Substitutions in a Helical Minibinder Against a DUF1871 Family Protein

The target is a DUF1871 family protein from Alphaproteobacteria, and the binder is a minibinder of 94 residues.

Target sequence: MTVNFRSVRAILWRDWDPIGCGVPEDEYDDYVPPVVAMLTQGKTRADVADYLRVTAAETIACPVSEEKLALVLDKLFALKGTNA

Starting binder sequence: SALERLFRRRAAEARESLREVQERLARKAEEARRASAALRRRVERGEEELEWYERGYEIWMEEIREEAESEEEVERAFANMMRALDRLAKRILN

The predicted pose of the binder on its target:
């Protein structure tokens, strides 16, 4: 199982990326720990989606499309599915 | 070992820094109980986010402990962690 800071950081930077202007890899680091915890501690896909949607729209002021969000969530929840 | 002692010192500093953010937000929450509904909702969102942040912070520290192989790697990882906490603090305490 590899739900950890590094894996989630990469997905948020590469795929979520609400700013979309070539931001540094650490731009979204303050959003990473909550996502890691939510994935590992029983939050649903809807709960994690709501956090990322609201954060992009209200905190970052750059809303993301539901299509992009769905892809981000697929990748995030795939991290849980890679059991050895 | 020197590496383990460095990790312990930086981890203690990181936990203290997070604790300070928690205390400042608690003070803001007290003020918000006397303020408008909009301010209260914003503080409540920050409290919820900070709760989940703390849980992820501990997972992140364990990742550093397990994966760092040099003092340089520990220093870099904690510098990144402190920078992320500073960003969080700026936006939830604002």
């Amino acid at each position: 199982m590899t739900v950890n800071f590094r894996s989630v950081r990469a997905i948020l930077w590469r795929d979520w990326d609400p700013i979309g202007c070539g931001v540094p890899e650490d731009e979204y680091d303050d959003y990473v720990p909550p996502v890691v915890a939510m994935l590992t501690q029983g939050k649903t896909r809807a709960d994690v989606a709501d956090y990322l949607r609201v954060t992009a729209a209200e905190t970052i002021a750059c809303p993301v499309s539901e299509e992009k969000l769905a892809l981000v969530l697929d990748k995030l929840f795939a991290l849980k599915g890679t059991n050895a | 070992s020197a590496l383990e002692r460095l990790f312990r010192r930086r981890a203690a500093e990181a936990r203290e820094s997070l604790r300070e953010v928690q205390e400042r937000l608690a003070r803001k929450a007290e003020e918000a109980r006397r303020a408008s509904a909009a301010l209260r909702r914003r503080v409540e969102r920050g409290e919820e986010e900070l709760e989940w942040y703390e849980r992820g912070y501990e997972i992140w520290m364990e990742e550093i402990r397990e994966e760092a192989e040099s003092e340089e790697e520990v220093e870099r990882a904690f510098a990144n962690m402190m920078r992320a906490l500073d960003r969080l603090a700026k936006r939830i305490l604002n």

Every structure and every effect on binding described here was computed by a model; none has been tested at the bench.

The first mutant carried Arg91Tyr, a substitution in the binder's third helix. Introduce Arg91Tyr and what you get is a large predicted decline in binding. In the parent, Arg91 formed a salt bridge with target Asp30, hydrogen-bonded to that residue's backbone, and lay against target Tyr31. Tyr91 could not be placed reliably by the model. The likely reason is charge: tyrosine is neutral at ordinary pH and cannot replace arginine's salt bridge to an aspartate. The starting design remained the parent.

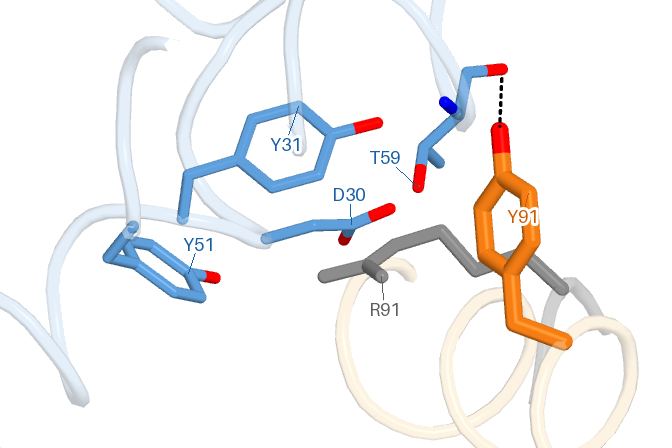
Arg91Tyr, with the old side chain in gray, the new one in orange and target residues Asp30, Tyr31, Tyr51 and Thr59 in blue. Only one of the repeated predictions is pictured each time, with dashes for its possible hydrogen bonds; the text follows the consensus of the predictions, so the two can differ.

The next mutant combined three substitutions in the third helix: Asn80Leu, Arg87Lys and Leu88Phe. This variant of the binder was predicted to gain affinity, by a clear margin. Asn80 had made no lasting contact with the target, whereas Leu80 rested against target Arg9. Lys87 kept arginine's hydrogen bonds to the backbone of target Asp26 and Glu27 but gave up the salt bridge with Asp26. Position 88 touched target Asp30 only lightly before and after. The new contact from Leu80 may have helped, but the three changes were not separated. This triple mutant became the parent.

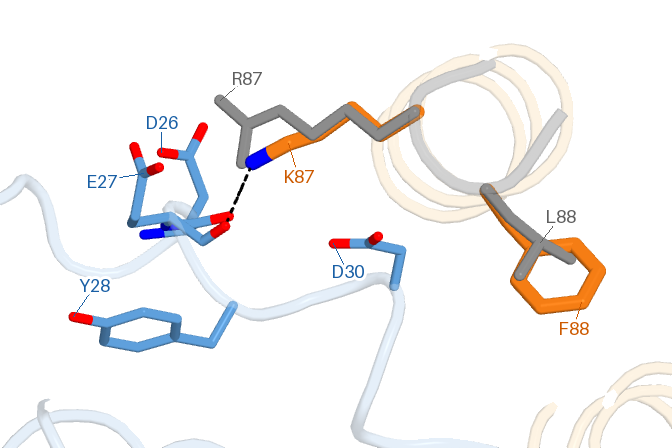
Arg87Lys and Leu88Phe, near target residues Asp26, Glu27, Tyr28 and Asp30.

Lys87Arg then restored the original arginine at position 87 while leaving Leu80 and Phe88 in place. For binding to the target, Lys87Arg was predicted to be neutral. Arg87 lost the hydrogen bond to the backbone of target Asp26, kept the one to Glu27, and added a salt bridge with the Glu27 side chain. Both residues are positively charged, which probably explains why either suited this acidic patch. The result also suggests that the lysine contributed little to the preceding gain. The parent was unchanged.

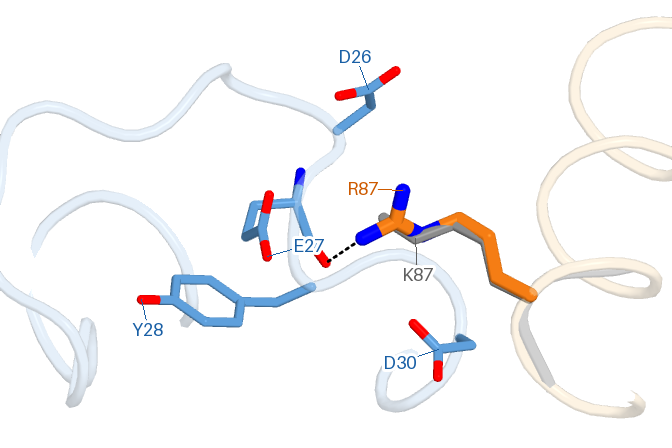
Lys87Arg, near target residues Asp26, Glu27, Tyr28 and Asp30.

Three substitutions in the second helix came next: Arg45Leu, Glu49Leu and Glu67Tyr. Introduce them together and what you get is a large predicted decline in binding. Glu49 had hydrogen-bonded to target Tyr51 and lain against it; Leu49 still touched Tyr51, and Pro34 as well, but had no polar group to offer. Glu67 had formed a salt bridge with target Arg6, which Tyr67 reduced to simple contact. Arg45 had only grazed target Val54, and Leu45 made no lasting contact. Lost polar and charged interactions are a plausible cause, though the blame cannot be divided among the three. The parent stayed in place.

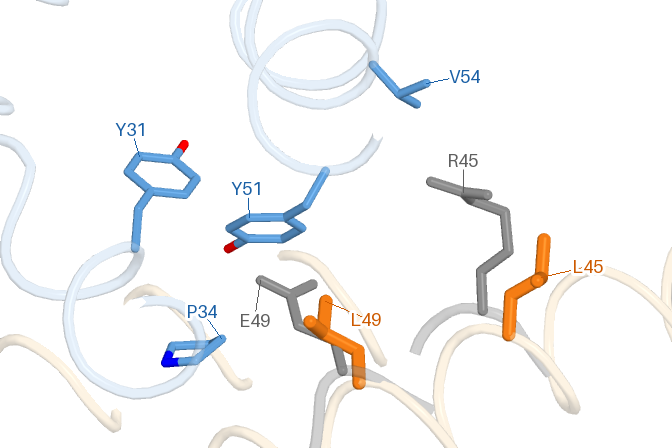
Glu49Leu and Arg45Leu, near target residues Tyr31, Pro34, Tyr51 and Val54.

The following mutant carried Tyr53Arg alone, in the middle of the second helix. The Tyr53Arg variant of the binder was predicted to lose affinity, and heavily. Tyr53 had rested against target Asp30, Pro33 and Pro34, while the model gave Arg53 no dependable position. An aromatic ring suits a surface containing two prolines, and arginine has none; its charge, despite the nearby aspartate, evidently did not compensate in the model. The parent was retained.

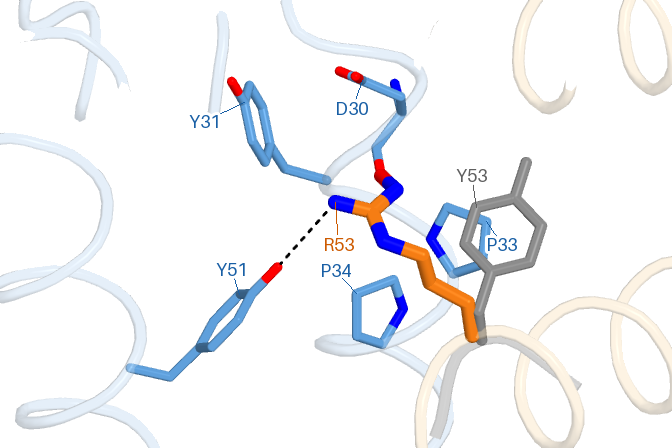
Tyr53Arg, near target residues Asp30, Tyr31, Pro33, Pro34 and Tyr51.

Trp52Arg changed the neighboring residue. For binding to the target, Trp52Arg was predicted to be strongly detrimental. Trp52 had covered a broad area made up of target Pro34, Ala37, Met38, Gln41 and Lys43. Arg52 kept contact only with Pro34 and Met38. The probable reason is the loss of a large nonpolar surface, with a positive charge put in its place. The parent did not change.

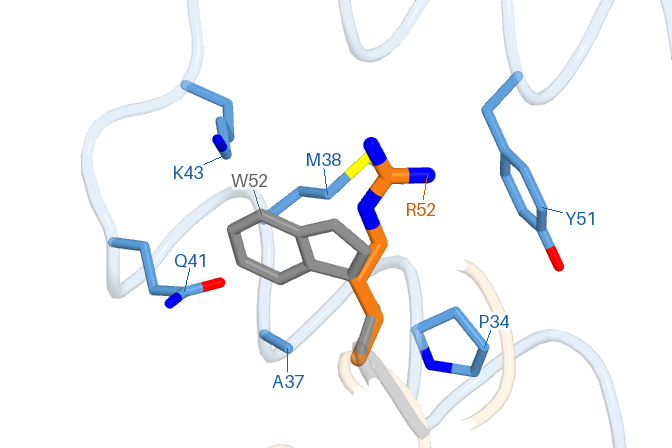
Trp52Arg, near target residues Pro34, Ala37, Met38, Gln41, Lys43 and Tyr51.

The next mutant paired Trp60Tyr with Glu63Pro, one helical turn apart in the second helix. Introduce the pair and what you get is a large predicted decline in binding. Trp60 had lain against target Phe5 and Pro33. Glu63 had touched Asn4 and Phe5 and hydrogen-bonded to the backbone of Phe5. Neither replacement had a trustworthy placement. Proline commonly disrupts the middle of a helix, so Glu63Pro is a reasonable suspect, but the pair does not isolate it. The parent was kept.

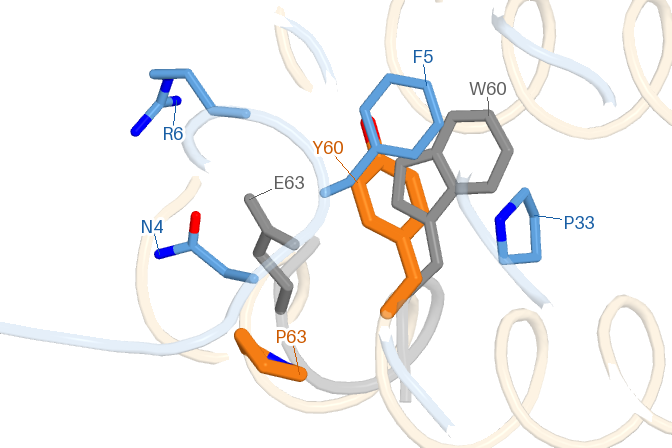
Trp60Tyr and Glu63Pro, laid onto the parent's pose near target residues Asn4, Phe5, Arg6 and Pro33.

Tyr53Phe and Gly56Phe were then introduced together. This variant of the binder was predicted to lose affinity, again by a large amount. Tyr53Phe removed only a hydroxyl from the residue facing Asp30, Pro33 and Pro34 of the target. Gly56Phe put a bulky ring where glycine had lightly touched target Pro33 and Ala37. Neither phenylalanine was placed with confidence. Crowding at position 56 may be responsible, although the effect of Tyr53Phe by itself remains unknown. The parent stood.

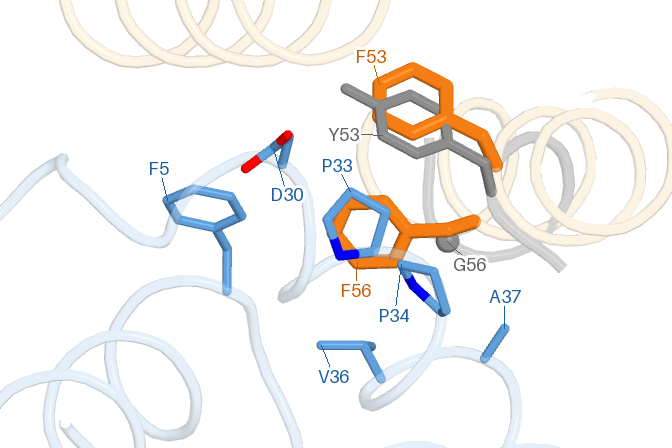
Gly56Phe and Tyr53Phe, near target residues Phe5, Asp30, Pro33, Pro34, Val36 and Ala37.

Another mutant combined Tyr53Trp, Arg55Asn and Glu63Arg. For binding to the target, the combination was predicted to be strongly detrimental. Trp53 still lay against Pro33 and Pro34 and gained a hydrogen bond to the backbone of Asp30. Asn55 preserved both the hydrogen bond and the contact that Arg55 had made with target Gln41. Arg63, however, replaced glutamate's contacts at Asn4 and Phe5 with a hydrogen bond to the backbone of Val3, and Lys87 lost its hydrogen bonds to Asp26 and Glu27. The reversed charge at position 63, close to target Arg6, may have contributed. The parent was not replaced.

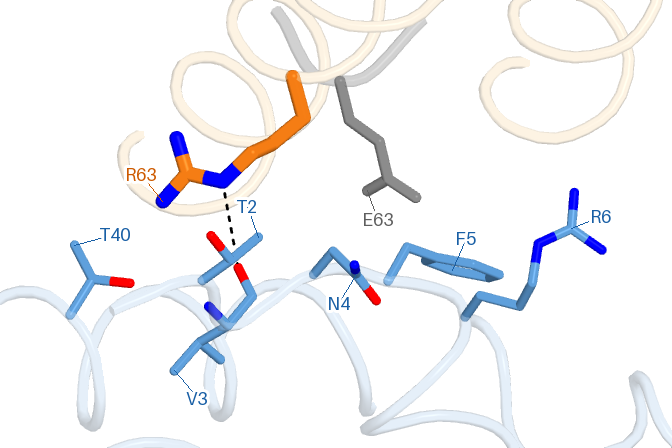
Glu63Arg, near target residues Thr2, Val3, Asn4, Phe5, Arg6 and Thr40.

Trp52Tyr and Arg91Met were tried as a pair. Introduce them and what you get is a large predicted decline in binding. Trp52 still covered its patch from Pro34 to Lys43 in the parent, and Arg91 now contacted target Thr59 and hydrogen-bonded to Tyr31 in addition to its interactions with Asp30. Neither new side chain settled into a reliable position. Tyrosine is smaller than tryptophan, and methionine carries no charge for Asp30, so either change could have been costly. The parent remained the same.

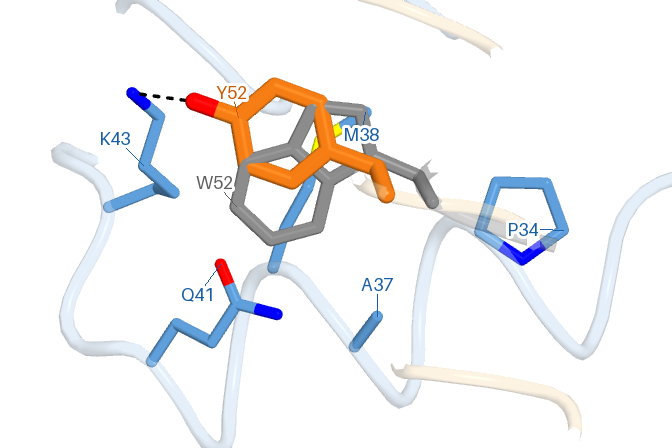
Trp52Tyr, near target residues Pro34, Ala37, Met38, Gln41 and Lys43.

Trp60Ala tested position 60 alone. The Trp60Ala variant of the binder was predicted to lose affinity, plainly but less severely than the mutants just described. Trp60 had lain against target Phe5 and Pro33; Ala60 reached nothing steadily. Leu80 now touched Phe5, yet Glu67 lost its salt bridge with Arg6 and Lys87 its backbone hydrogen bonds. The simplest inference is that alanine was too small to fill the space left by the ring. The parent carried on.

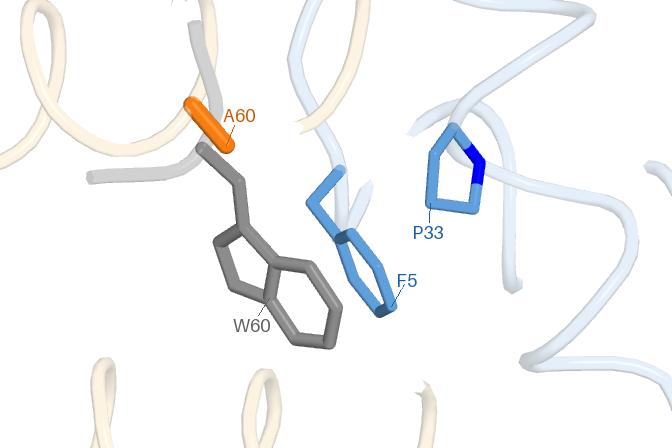
Trp60Ala, near target residues Phe5 and Pro33.

The next pair was Arg45Lys with Glu49Ser. For binding to the target, the two together were predicted to be strongly detrimental. Lys45 kept its positive charge and made slight contact with target Glu58 instead of Val54. Ser49 lost both the hydrogen bond and the packing that Glu49 had made with Tyr51, probably because serine is much shorter. Arg91 also lost its hydrogen bond to the backbone of Asp30. The parent held.

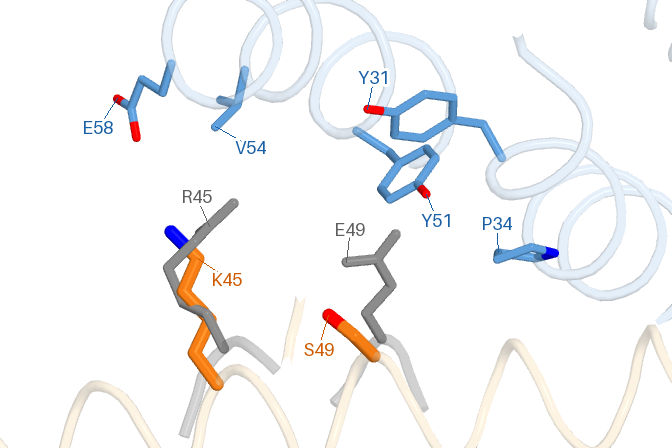
Glu49Ser and Arg45Lys, near target residues Tyr31, Pro34, Tyr51, Val54 and Glu58.

Glu49Lys and Tyr53Asn altered two residues one turn apart. Introduce both and what you get is a large predicted decline in binding. Glu49 had engaged Tyr51, and Tyr53 had covered Asp30, Pro33 and Pro34; neither Lys49 nor Asn53 could be positioned with confidence. Asparagine lacks an aromatic ring for the prolines, a likely part of the loss, but the share due to Glu49Lys is unresolved. The parent was unaltered.

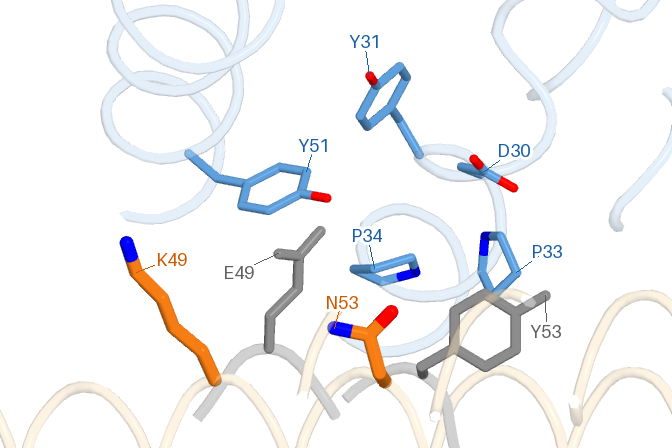
Tyr53Asn and Glu49Lys, near target residues Asp30, Tyr31, Pro33, Pro34 and Tyr51.

Tyr57Ala replaced a second-helix residue that made only marginal contact with target Pro33. The Tyr57Ala variant of the binder was predicted to gain affinity, by a clear margin. Ala57 touched Pro33 just as slightly. Elsewhere, Arg45 formed a salt bridge with target Glu58, while Arg91 lost its hydrogen bond to the backbone of Asp30. The new salt bridge may account for some of the gain, but the contacts at position 57 do not explain it. This mutant became the parent.

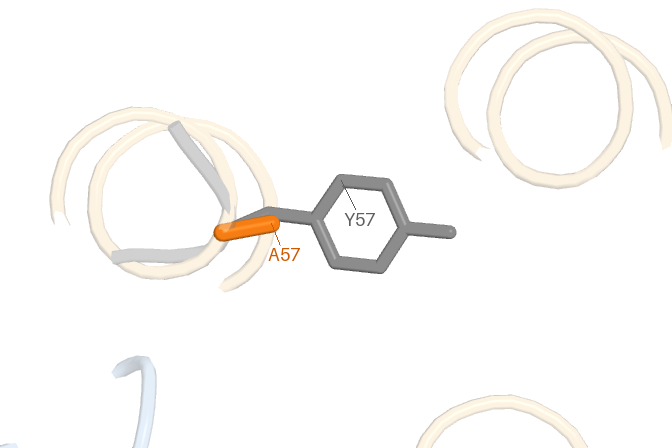
Tyr57Ala, with no target residue close enough to be drawn.

Trp60Phe was next combined with Glu72Arg, a substitution in the third helix. For binding to the target, this pair was predicted to be strongly detrimental. Phe60 kept the contact with Phe5 but lost the one with Pro33. Position 72 had no lasting target contact with either residue. Trp52 lost its contact with Gln41, and Arg91 its hydrogen bond to Tyr31. These modest losses do not fully explain so large an effect. The parent was left as it was.

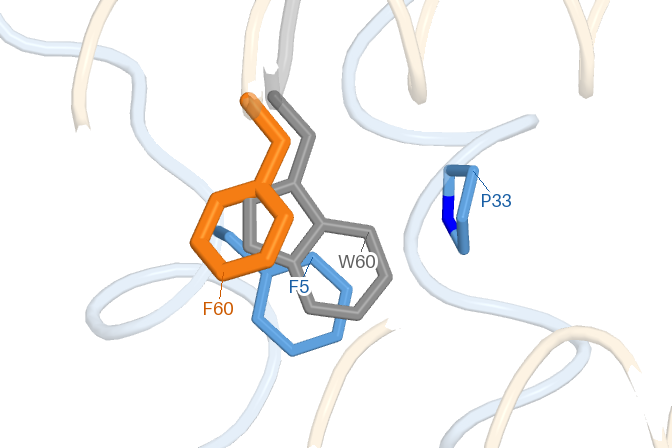
Trp60Phe from the pair with Glu72Arg, near target residues Phe5 and Pro33.

Trp60Phe was also combined with Arg34Gly, a loop substitution, in the same parent. Introduce this pair and what you get is a large predicted improvement in binding. Phe60 again touched Phe5 and not Pro33, and position 34 had no steady target contact before or after. Since Trp60Phe was common to both pairs, their opposite outcomes must depend on the partner substitutions, though the contacts do not show how. This mutant became the parent.

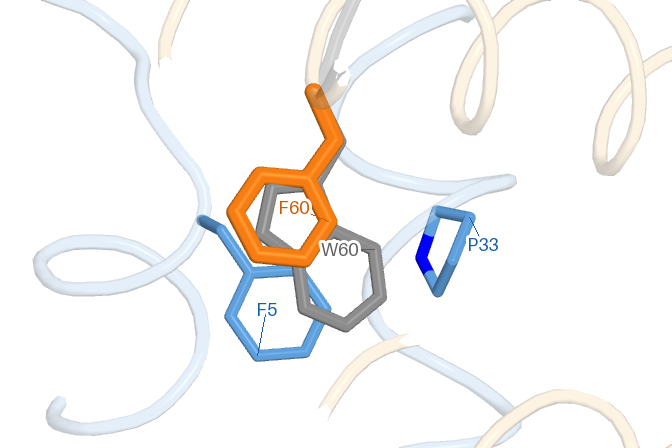
Trp60Phe from the pair with Arg34Gly, near target residues Phe5 and Pro33.

The next mutant carried Phe60Gly, Glu63Asn and Lys87Ile. This variant of the binder was predicted to lose affinity, by a large amount. Gly60 merely grazed Phe5, and Asn63 exchanged glutamate's contact with Asn4 for slight ones with Val3 and Phe5. Ile87 still touched Asp30 but no longer Glu27. Leu80 also lost contact with Phe5. Removal of the ring at 60 and of the charge at 87 are both plausible causes, and the mutant does not separate them. The parent was preserved.

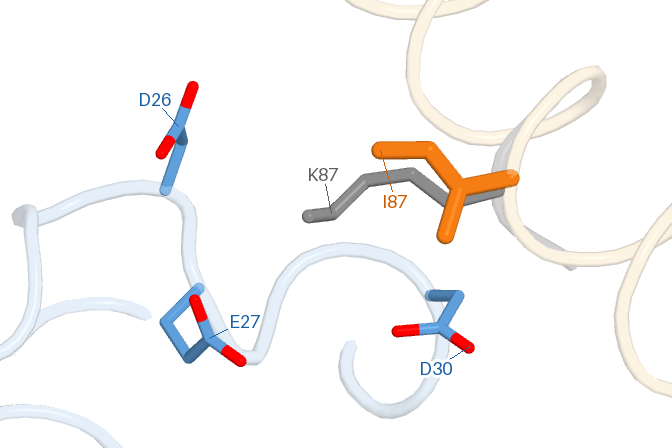
Lys87Ile, near target residues Asp26, Glu27 and Asp30.

The best design overall was therefore the Arg34Gly, Trp60Phe mutant, which also carried Asn80Leu, Arg87Lys, Leu88Phe and Tyr57Ala. It was predicted to bind far better than the starting design.

Final binder sequence: SALERLFRRRAAEARESLREVQERLARKAEEARGASAALRRRVERGEEELEWYERGAEIFMEEIREEAESEEEVERAFALMMRALDKFAKRILN

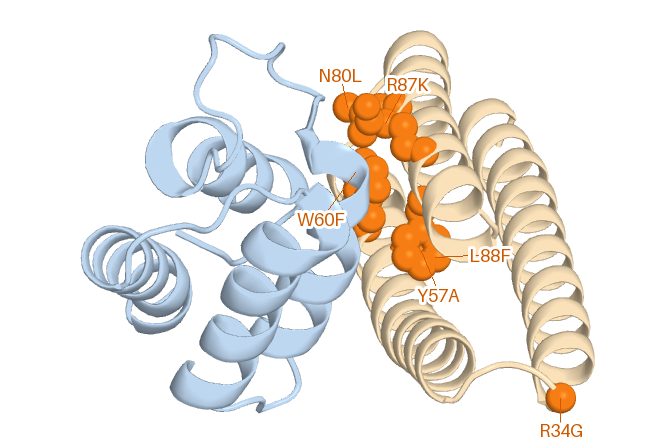
The whole final complex, with the target in pale blue, the binder in pale orange and the side chains that differ from the start as orange spheres.

The predictions favor a binder that meets this target with two helices, one largely aromatic in its contacts and one bearing positive charge. In the second helix, position 52 wants a large nonpolar ring over Pro34, Ala37 and Met38: arginine failed there alone, and tyrosine failed in a pair. Position 53 wants tyrosine against Pro33 and Pro34; arginine failed alone, while phenylalanine, tryptophan and asparagine failed only in combinations. Position 60 needs bulk near Phe5. Alanine was worse by itself, and phenylalanine was acceptable in the right background. Glutamate is the safest choice at 49, beside Tyr51, and at 63, near Asn4 and Phe5, although every alternative at these positions was tested with other changes.

In the third helix, the acidic stretch of Asp26, Glu27 and Asp30 calls for positive charge. Arginine is favored at 91, and lysine or arginine serves about equally at 87. Leucine at 80 is compatible with strong predicted binding, but its own effect was not isolated. Changes to avoid are the loss of charge at 91, the loss of broad nonpolar surface at 52 and, more tentatively, proline at 63 or bulk at 56. Positions with little contact still deserve attention: alanine at 57 was favored on its own, and the partners at 34 and 72 mattered for reasons the contacts do not reveal.